# Mutating a minibinder against a LysR family regulator

The target is a DNA-binding transcriptional regulator of the LysR family from Pseudomonadota, possibly just one domain of it. Its site spans helices, strands and loops, mixing nonpolar and charged side chains. The binder has 92 residues and four helices. All structures and binding effects here are computed, not measured.

Target: MVEKHLGIRIFQRTTRSVSLTEAGAAFVARMRPALLEMDRAIESVNQFRDKPTGQIRINTSDWAAERIFPIVLSFMTAYPDVAIDIVSDGRLIDIVAEGFDAGLRLAENVPQDMIALPLGVDEALIIVAAPAYVACRTSPKAPADLLHHECIRIRLPGGGLLRWEVQSAGEQSWIDVHGRLIVGSSKLALQAAITGVGIAYVDARQAQPYLASGDLIQLLPDWTPPYGGVCLYYPRQRLPSAAFRAFVNHFKTHRSISSSAEARSPNATAEHEIAEP

Starting binder: MRDRDRRDFFFQNYEFALYFRMLARRLLQRWRRRPPDEFDDELDRELQEFLRDFGYYDDDYYERGRRRIEDIIDRYQRQGYDFFRRLMGYRR

Computed backbone of the complex, before any changes:
């Protein structure tokens, strides 16, 4: 449509991607500030709107919904006239076409043209053991030392064993650990590790209560750094509803700021593009 | 009815989503260091083995998985270092 109106090609297509031509890039560079100024004009009248009302629909998965749920509940307390519909068995092909206001995904899975707000709660798989296991042994100092320990392995549904992924200086690799116990779930691996029978590779969130109590200690923490967790994502809207705008603002102020997640954002300039009301 | 075809199966199962992310991180690191045909062979082998380990034998899972990894690589090409850092979980 724009190409037909302007009489020049704005996009170029390869076998694997679509990108802007030089003319397309120049066009976008001129259009962006104009659209931002329109958004500012619209925003200038939002301060006169009535109380937020209506419905917000969020597409997610069960596990991601659990991450955001405390924020959702506190929002409902603050905004009693807004209904929230969380579809936790979510269809994820196109949230706009399916009538959702927002979705939850890991950052790499957020569509390129969407606004993405990190929750700030990191995801990690970590290496843990009971203090009693380590007390009788030399504690591992590098991943290769795990080859001299009893490692509790997890058999995946297809029969393969879970690989123990480690990272050093930005390089990801894995180690083929050994041990006499193989279980079918992270829950069982965690239970076994707590008893001191060996070292386990488990979800940090599931391990957290036992790390806090001292029943488990984390080993090799420099080799299993956390990574960014879920992001709330939504399209850039010219006229967001008062309800959705209030939700986004509530999310921004109540996400894991105690962990300094916003100050530790992988992109220090991301806040400039996500400056919503 | 199983609704896996209606869901993004790469995100619905927590363990699968995290482990697939780790596979993608390894493949992205290798993508820049290999000729395209050798990378394609490695991607095919690694993805099929990963899906088999999780019990996903249908060719549809392979095609969707390959498309997902190719999209991650394409984003890296467009967004450069910042997207790569988010994928690797690196923080300043």
């Amino acid at each position: 449509m724009v190409e037909k109106h302007l009489g020049i090609r704005i996009f170029q297509r390869t076998t694997r991607s679509v990108s802007l031509t030089e003319a397309g890039a120049a066009f976008v560079a001129r259009m962006r500030p104009a659209l931002l100024e329109m958004d500012r004009a619209i925003e200038s009248v939002n301060q006169f709107r009535d109380k937020p009302t209506g419905q917000i629909r969020i597409n997610t998965s069960d596990w991601a919904a659990e991450r955001i749920f405390p924020i959702v509940l506190s929002f409902m307390t603050a905004y009693p006239d807004v209904a929230i519909d969380i579809v936790s068995d979510g269809r994820l092909i196109d949230i706009v076409a399916e009538g959702f206001d927002a979705g939850l995904r890991l950052a790499e899975n957020v569509p390129q043209d969407m606004i993405a707000l990190p929750l700030g709660v990191d995801e990690a798989l970590i290496i843990v053991a009971a203090p009693a296991y380590v007390a009788c042994r030399t504690s591992p100092k590098a991943p290769a030392d795990l080859l001299h320990h009893e490692c509790i392995r997890i058999r995946l549904p297809g029969g393969g064993l879970l690989r123990w992924e480690v990272q050093s200086a930005g390089e990801q690799s894995w180690i083929d650990v050994h041990g006499r116990l193989i279980v079918g779930s992270s829950k069982l691996a965690l239970q076994a590790a707590i008893t001191g029978v060996g070292i386990a590779y488990v979800d940090a969130r599931q391990a957290q209560p036992y790390l806090a109590s001292g029943d488990l200690i984390q080993l090799l923490p420099d080799w299993t750094p956390p990574y960014g967790g879920v992001c709330l994502y939504y399209p850039r809207q010219r006229l967001p509803s008062a309800a959705f705008r209030a939700f986004v603002n509530h999310f921004k102020t109540h996400r894991s700021i105690s962990s300094s997640a916003e100050a530790r954002s992988p992109n220090a300039t991301a806040e400039h593009e996500i400056a919503e009301p | 009815m199983r609704d896996r075809d209606r869901r993004d199966f790469f995100f619905q199962n927590y363990e699968f989503a995290l482990y697939f992310r780790m596979l993608a991180r390894r493949l992205l690191q290798r993508w820049r260091r290999r000729p395209p045909d050798e990378f394609d062979d490695e991607l095919d082998r690694e993805l099929q083995e990963f899906l088999r380990d999780f019990g996903y034998y249908d060719d549809d899972y392979y095609e969707r998985g390959r498309r997902r990894i190719e999209d991650i690589i394409d984003r890296y090409q467009r967004q450069g270092y910042d997207f790569f850092r988010r994928l690797m979980g690196y923080r300043r």

Each mutant is compared with the template, the best design so far. Mutated positions always belong to the binder.

## Helix 1 and the interface margin

The first mutant changes Y to K at position 19, where the tyrosine rests against target L125 and L162. Predicted binding is much weaker, with no reliable binding mode. A charged lysine probably suits these leucines less than an aromatic ring does.

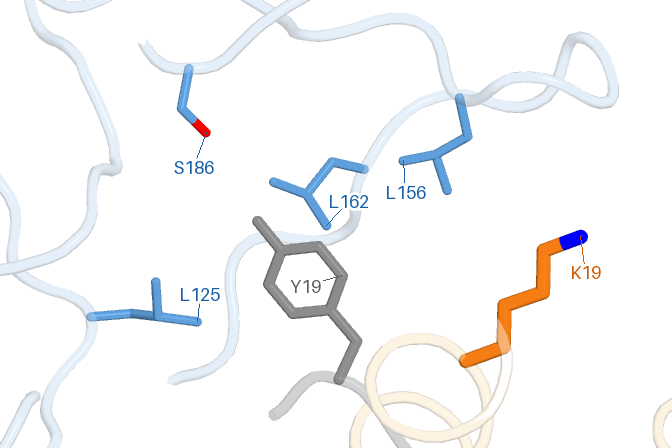
Y to K at 19, overlaid on the template's pose near target L125, L156 and L162, with the old side chain gray, the new one orange and target residues blue. The close-ups each come from a single predicted structure, whose polar contacts are dashed; a bond that most other predictions lack is treated as absent in the text.

Next is D to M at position 82, a helix 4 residue with no consistent target contact. The mutant underperforms badly in silico and cannot be placed with confidence. The contacts do not explain this.

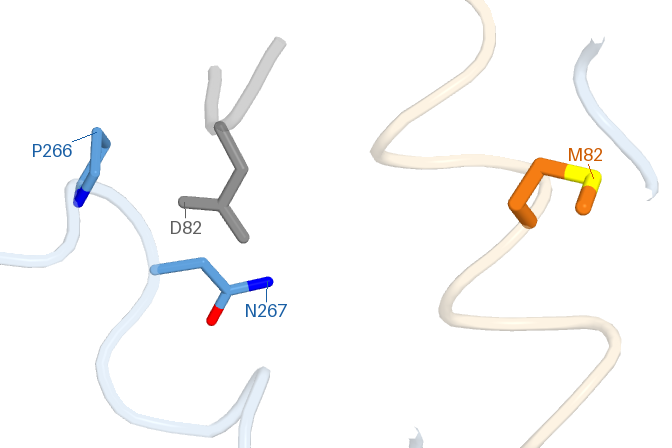
D to M at 82, overlaid on the template's pose near target P266 and N267.

R to G at position 26 replaces an arginine that forms a salt bridge with target E165 and lies against target Q172 and W174, close to the like-charged target R163. Predicted binding is sharply reduced, and no dependable complex emerges. Glycine supplies none of these side-chain contacts and may also loosen helix 1.

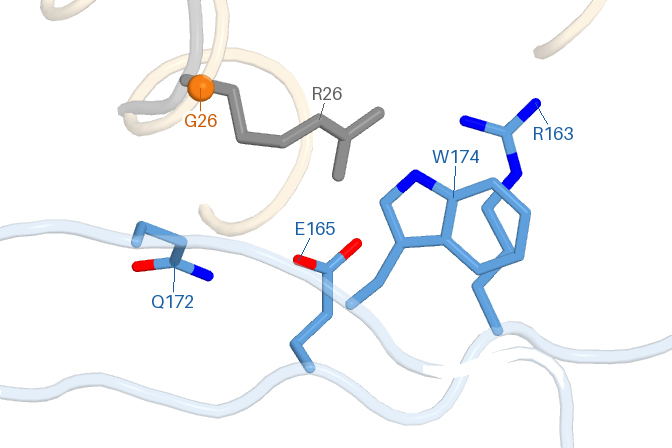
R to G at 26, overlaid on the template's pose beside target R163, E165, Q172 and W174.

One mutant combines R to K at position 21, R to H at position 26 and Q to G at position 29. Binder R21 pairs with target E108, touches L106 and Y227, and hydrogen-bonds to the G228 backbone. Binder R26 pairs with target E165, and binder Q29 bonds to the backbone of target G170 and Q172. Predicted binding is far weaker, and placement is uncertain. Disrupting this polar network is a plausible cause, though no mutation can be singled out.

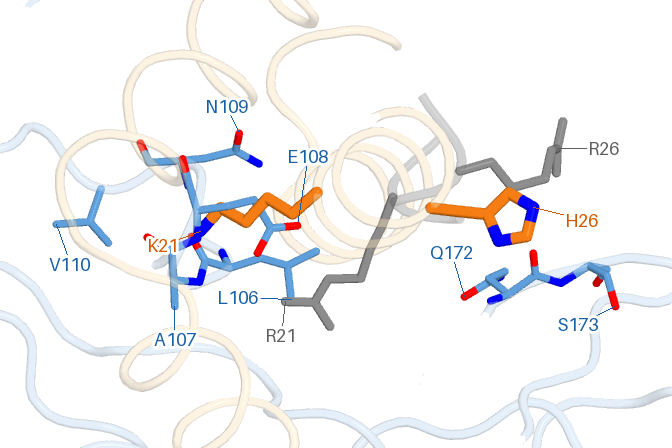
R to K at 21 and R to H at 26, overlaid on the template's pose with target L106, E108 and Q172.

## Around target Q112, E108 and W63

The next mutations are P to E at position 36, R to H at position 78 and Q to E at position 79. The proline has no regular target contact, and the other two only graze target Q112. This mutant outperforms in silico and becomes the template. Binder E79 still grazes target Q112, E36 and H78 make no lasting contact, and R75 stops leaning on Q112. These contacts offer no clear reason for the gain.

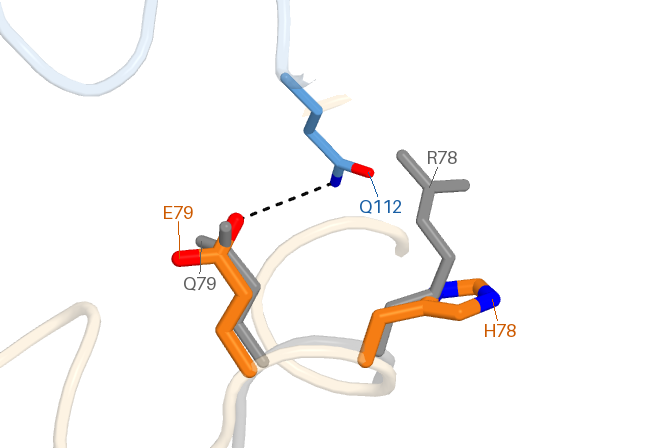
R to H at 78 and Q to E at 79, with target Q112.

L to M at position 18 comes with L to F at position 87. Binder L18 touches target E123, while L87 has no stable contact in this template. Predicted binding is improved, and both mutations are carried forward. Binder M18 now reaches target W63, L106 and Y227 as well as E123, and F87 lies against target E108. The pose shifts, moving binder Q12's backbone partner from target D89 to G90 and breaking the salt bridge from binder D8 to target R105. The longer methionine and broader ring may fill the interface better, but their contributions cannot be separated.

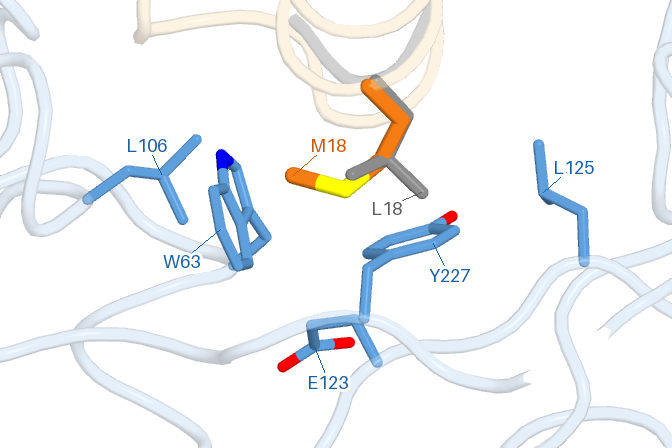
L to M at 18, among target W63, L106, E123, L125 and Y227.

## The N-terminal loop and its neighbors

Y to L at position 14 is joined by Q to E at position 29 and D to S at position 53. Binder Y14 lies against target W63 and hydrogen-bonds to E123 and D203. Binder Q29 contacts target E171 and Q172, and binder D53 meets the target loop at G158 and G160. Predicted binding is much reduced, with no trustworthy pose. Leucine lacks the tyrosine hydroxyl, and the new glutamate may repel target E171; either could contribute.

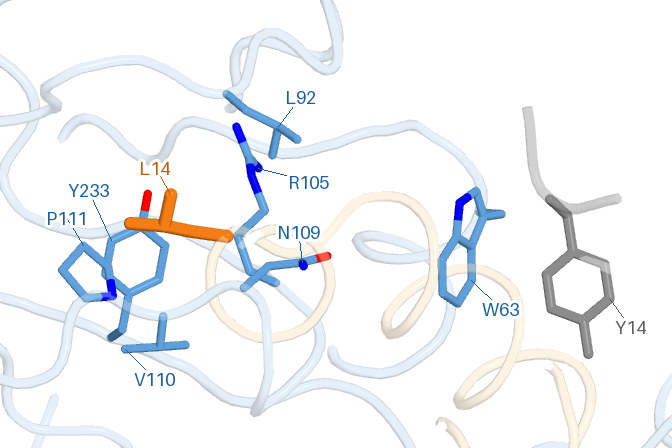
Y to L at 14, overlaid on the template's pose with target W63, L92 and R105.

Another mutant pairs Y to P at position 14 with E to D at position 15. The tyrosine engages target W63, E123 and D203, whereas the glutamate only brushes target S186. It underperforms by a wide margin in silico. Binder P14 keeps only target W63, D15 brushes target S186 and Q206, and binder F11 loses its backbone hydrogen bonds to target S61 and W63. As with leucine, the missing hydroxyl is a likely cost.

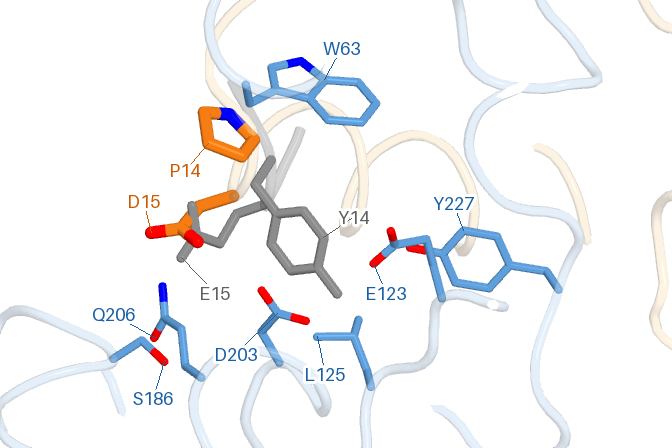
Y to P at 14 and E to D at 15, with target W63, E123, S186 and D203.

F to L at position 11, R to Y at position 68 and R to F at position 75 are made together. Binder F11 nestles among target S61, W63, A64, L104 and R105. Binder R68 hydrogen-bonds to target N109, and R75 to the backbone of target A107 and V110. Predicted binding is far weaker, and the binder finds no convincing placement. Less bulk at 11 or the loss of the arginines' hydrogen bonds could be responsible.

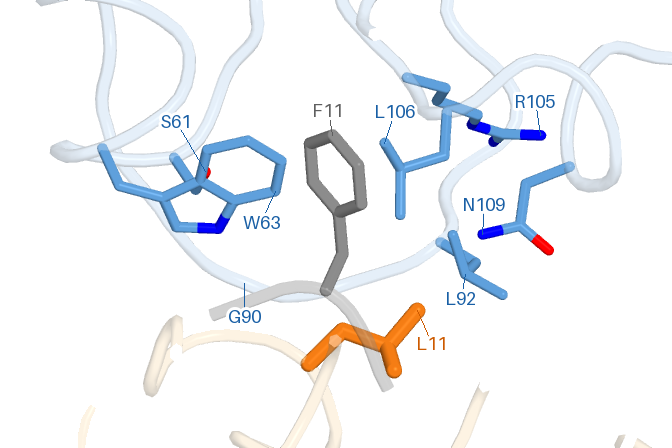
F to L at 11, with target S61, W63, R105 and L106.

Then come F to E at position 10, A to P at position 17 and R to P at position 91. Binder F10 and A17 lightly touch target L92 and W63 respectively, and binder R91 sits near the like-charged target R264. Predicted binding is greatly reduced, leaving the complex ill-defined. Few contacts are at stake, so proline distorting helix 1 is one possible explanation.

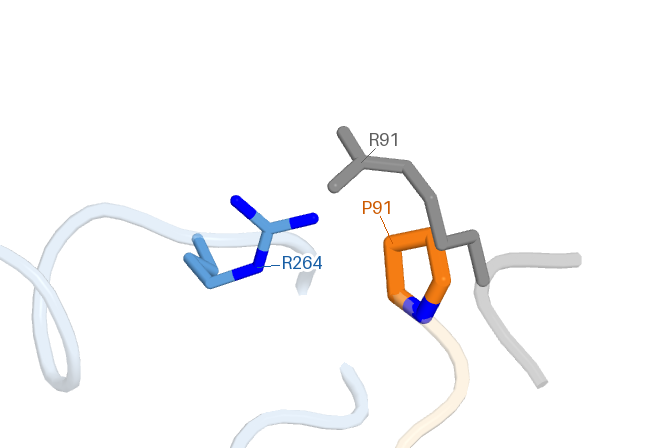
R to P at 91, overlaid on the template's pose near target R264.

## Charged and aromatic positions across the site

R to D at position 21 reverses the charge of the residue paired with target E108 and lying against target L106 and Y227. The mutant heavily underperforms in silico. The binder adopts a different pose, with D21 touching and hydrogen-bonding to target W63. Aspartate is probably too short for the old contacts and would repel target E108.

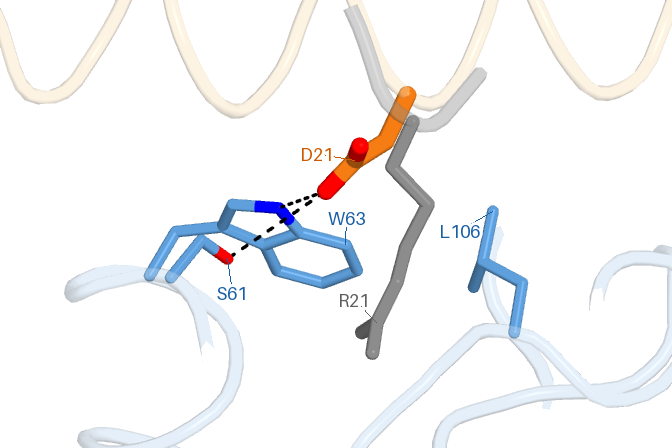
R to D at 21, with the old binder overlaid on the new pose near target S61, W63 and L106.

E to D at position 15, this time alone, shortens the side chain that brushes target S186. Predicted binding is stronger, and this becomes the template. Binder D15 has no persistent contact, but D8 regains its salt bridge with target R105 and adds a backbone hydrogen bond to G90. Binder F11 reaches target T60, while binder M18 loses target Y227. The benefit appears indirect, perhaps through better seating of the N-terminal loop. It also points to proline as the problem in the earlier pairing.

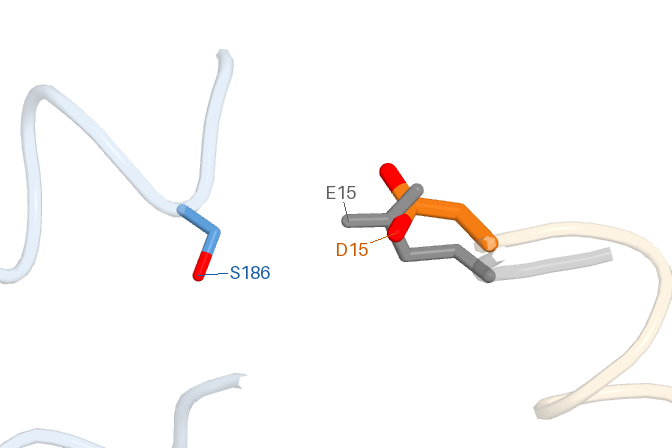
E to D at 15, with target S186.

F to R at position 11 replaces the ring enclosed by target T60, S61, W63, A64 and L104 to L106. Predicted binding is much weaker, with no credible arrangement of the partners. This pocket likely favors a large nonpolar ring, and target R105 may repel the new charge.

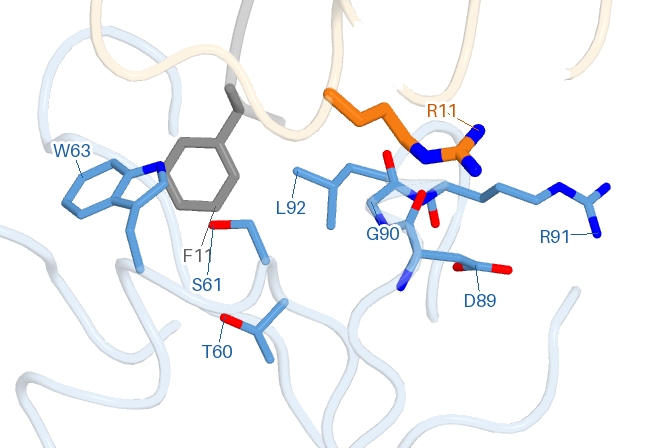
F to R at 11, overlaid on the template's pose near target T60, S61 and W63.

F to E at position 83 alters a helix 4 ring resting on target E108. Predicted binding is reduced. Binder E83 has no sustained contact, and binder Y19 and M22 lose target L156 and Y201 respectively. The ring probably covers the nonpolar stem of target E108, which would repel another glutamate.

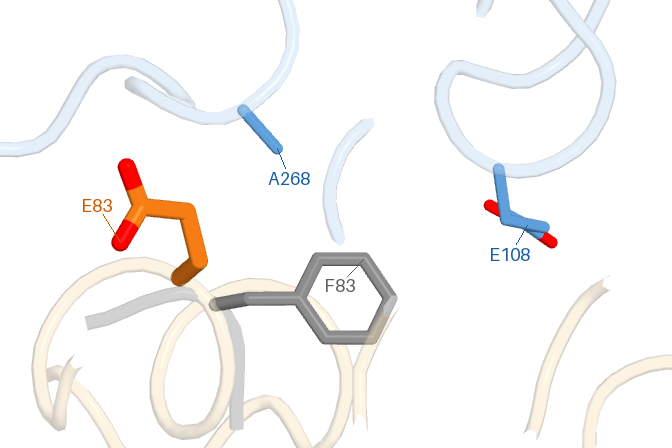
F to E at 83, with target E108 and A268.

## What the target wants

The best design carries D15, M18, E36, H78, E79 and F87. Its predicted binding is much stronger than the starting binder's, with a confidently modelled interface.

Final binder: MRDRDRRDFFFQNYDFAMYFRMLARRLLQRWRRRPEDEFDDELDRELQEFLRDFGYYDDDYYERGRRRIEDIIDRYQHEGYDFFRRFMGYRR

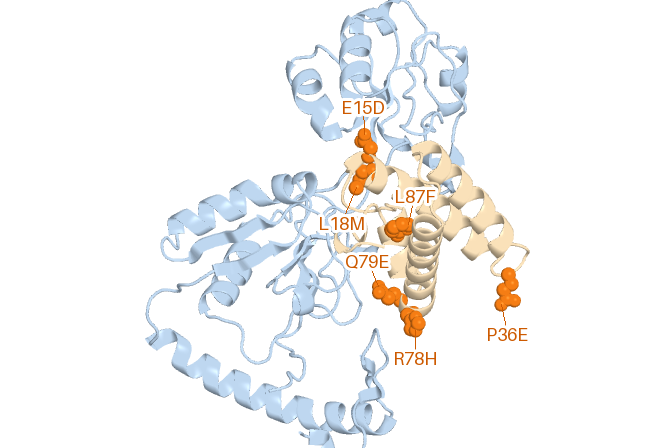
The final complex, with the target pale blue, the binder pale orange and side chains that differ from the start as orange spheres.

The predictions favor aromatic rings at binder F11, in the pocket by target W63, and at Y19, against the target's leucines. Binder Y14 appears to need its hydroxyl for target E123 and D203. Arginines are favored at 21 and 26, opposite target E108 and E165. Phenylalanine at 83 suits the flank of target E108, while methionine at 18 and phenylalanine at 87 are supported as a pair. At 15, aspartate is preferred to glutamate.

The predictions argue against charges at 11 and 19, acids facing target E108, and glycine or proline in helix 1. Positions with little target contact, such as 15 and 82, can still change predicted binding in either direction.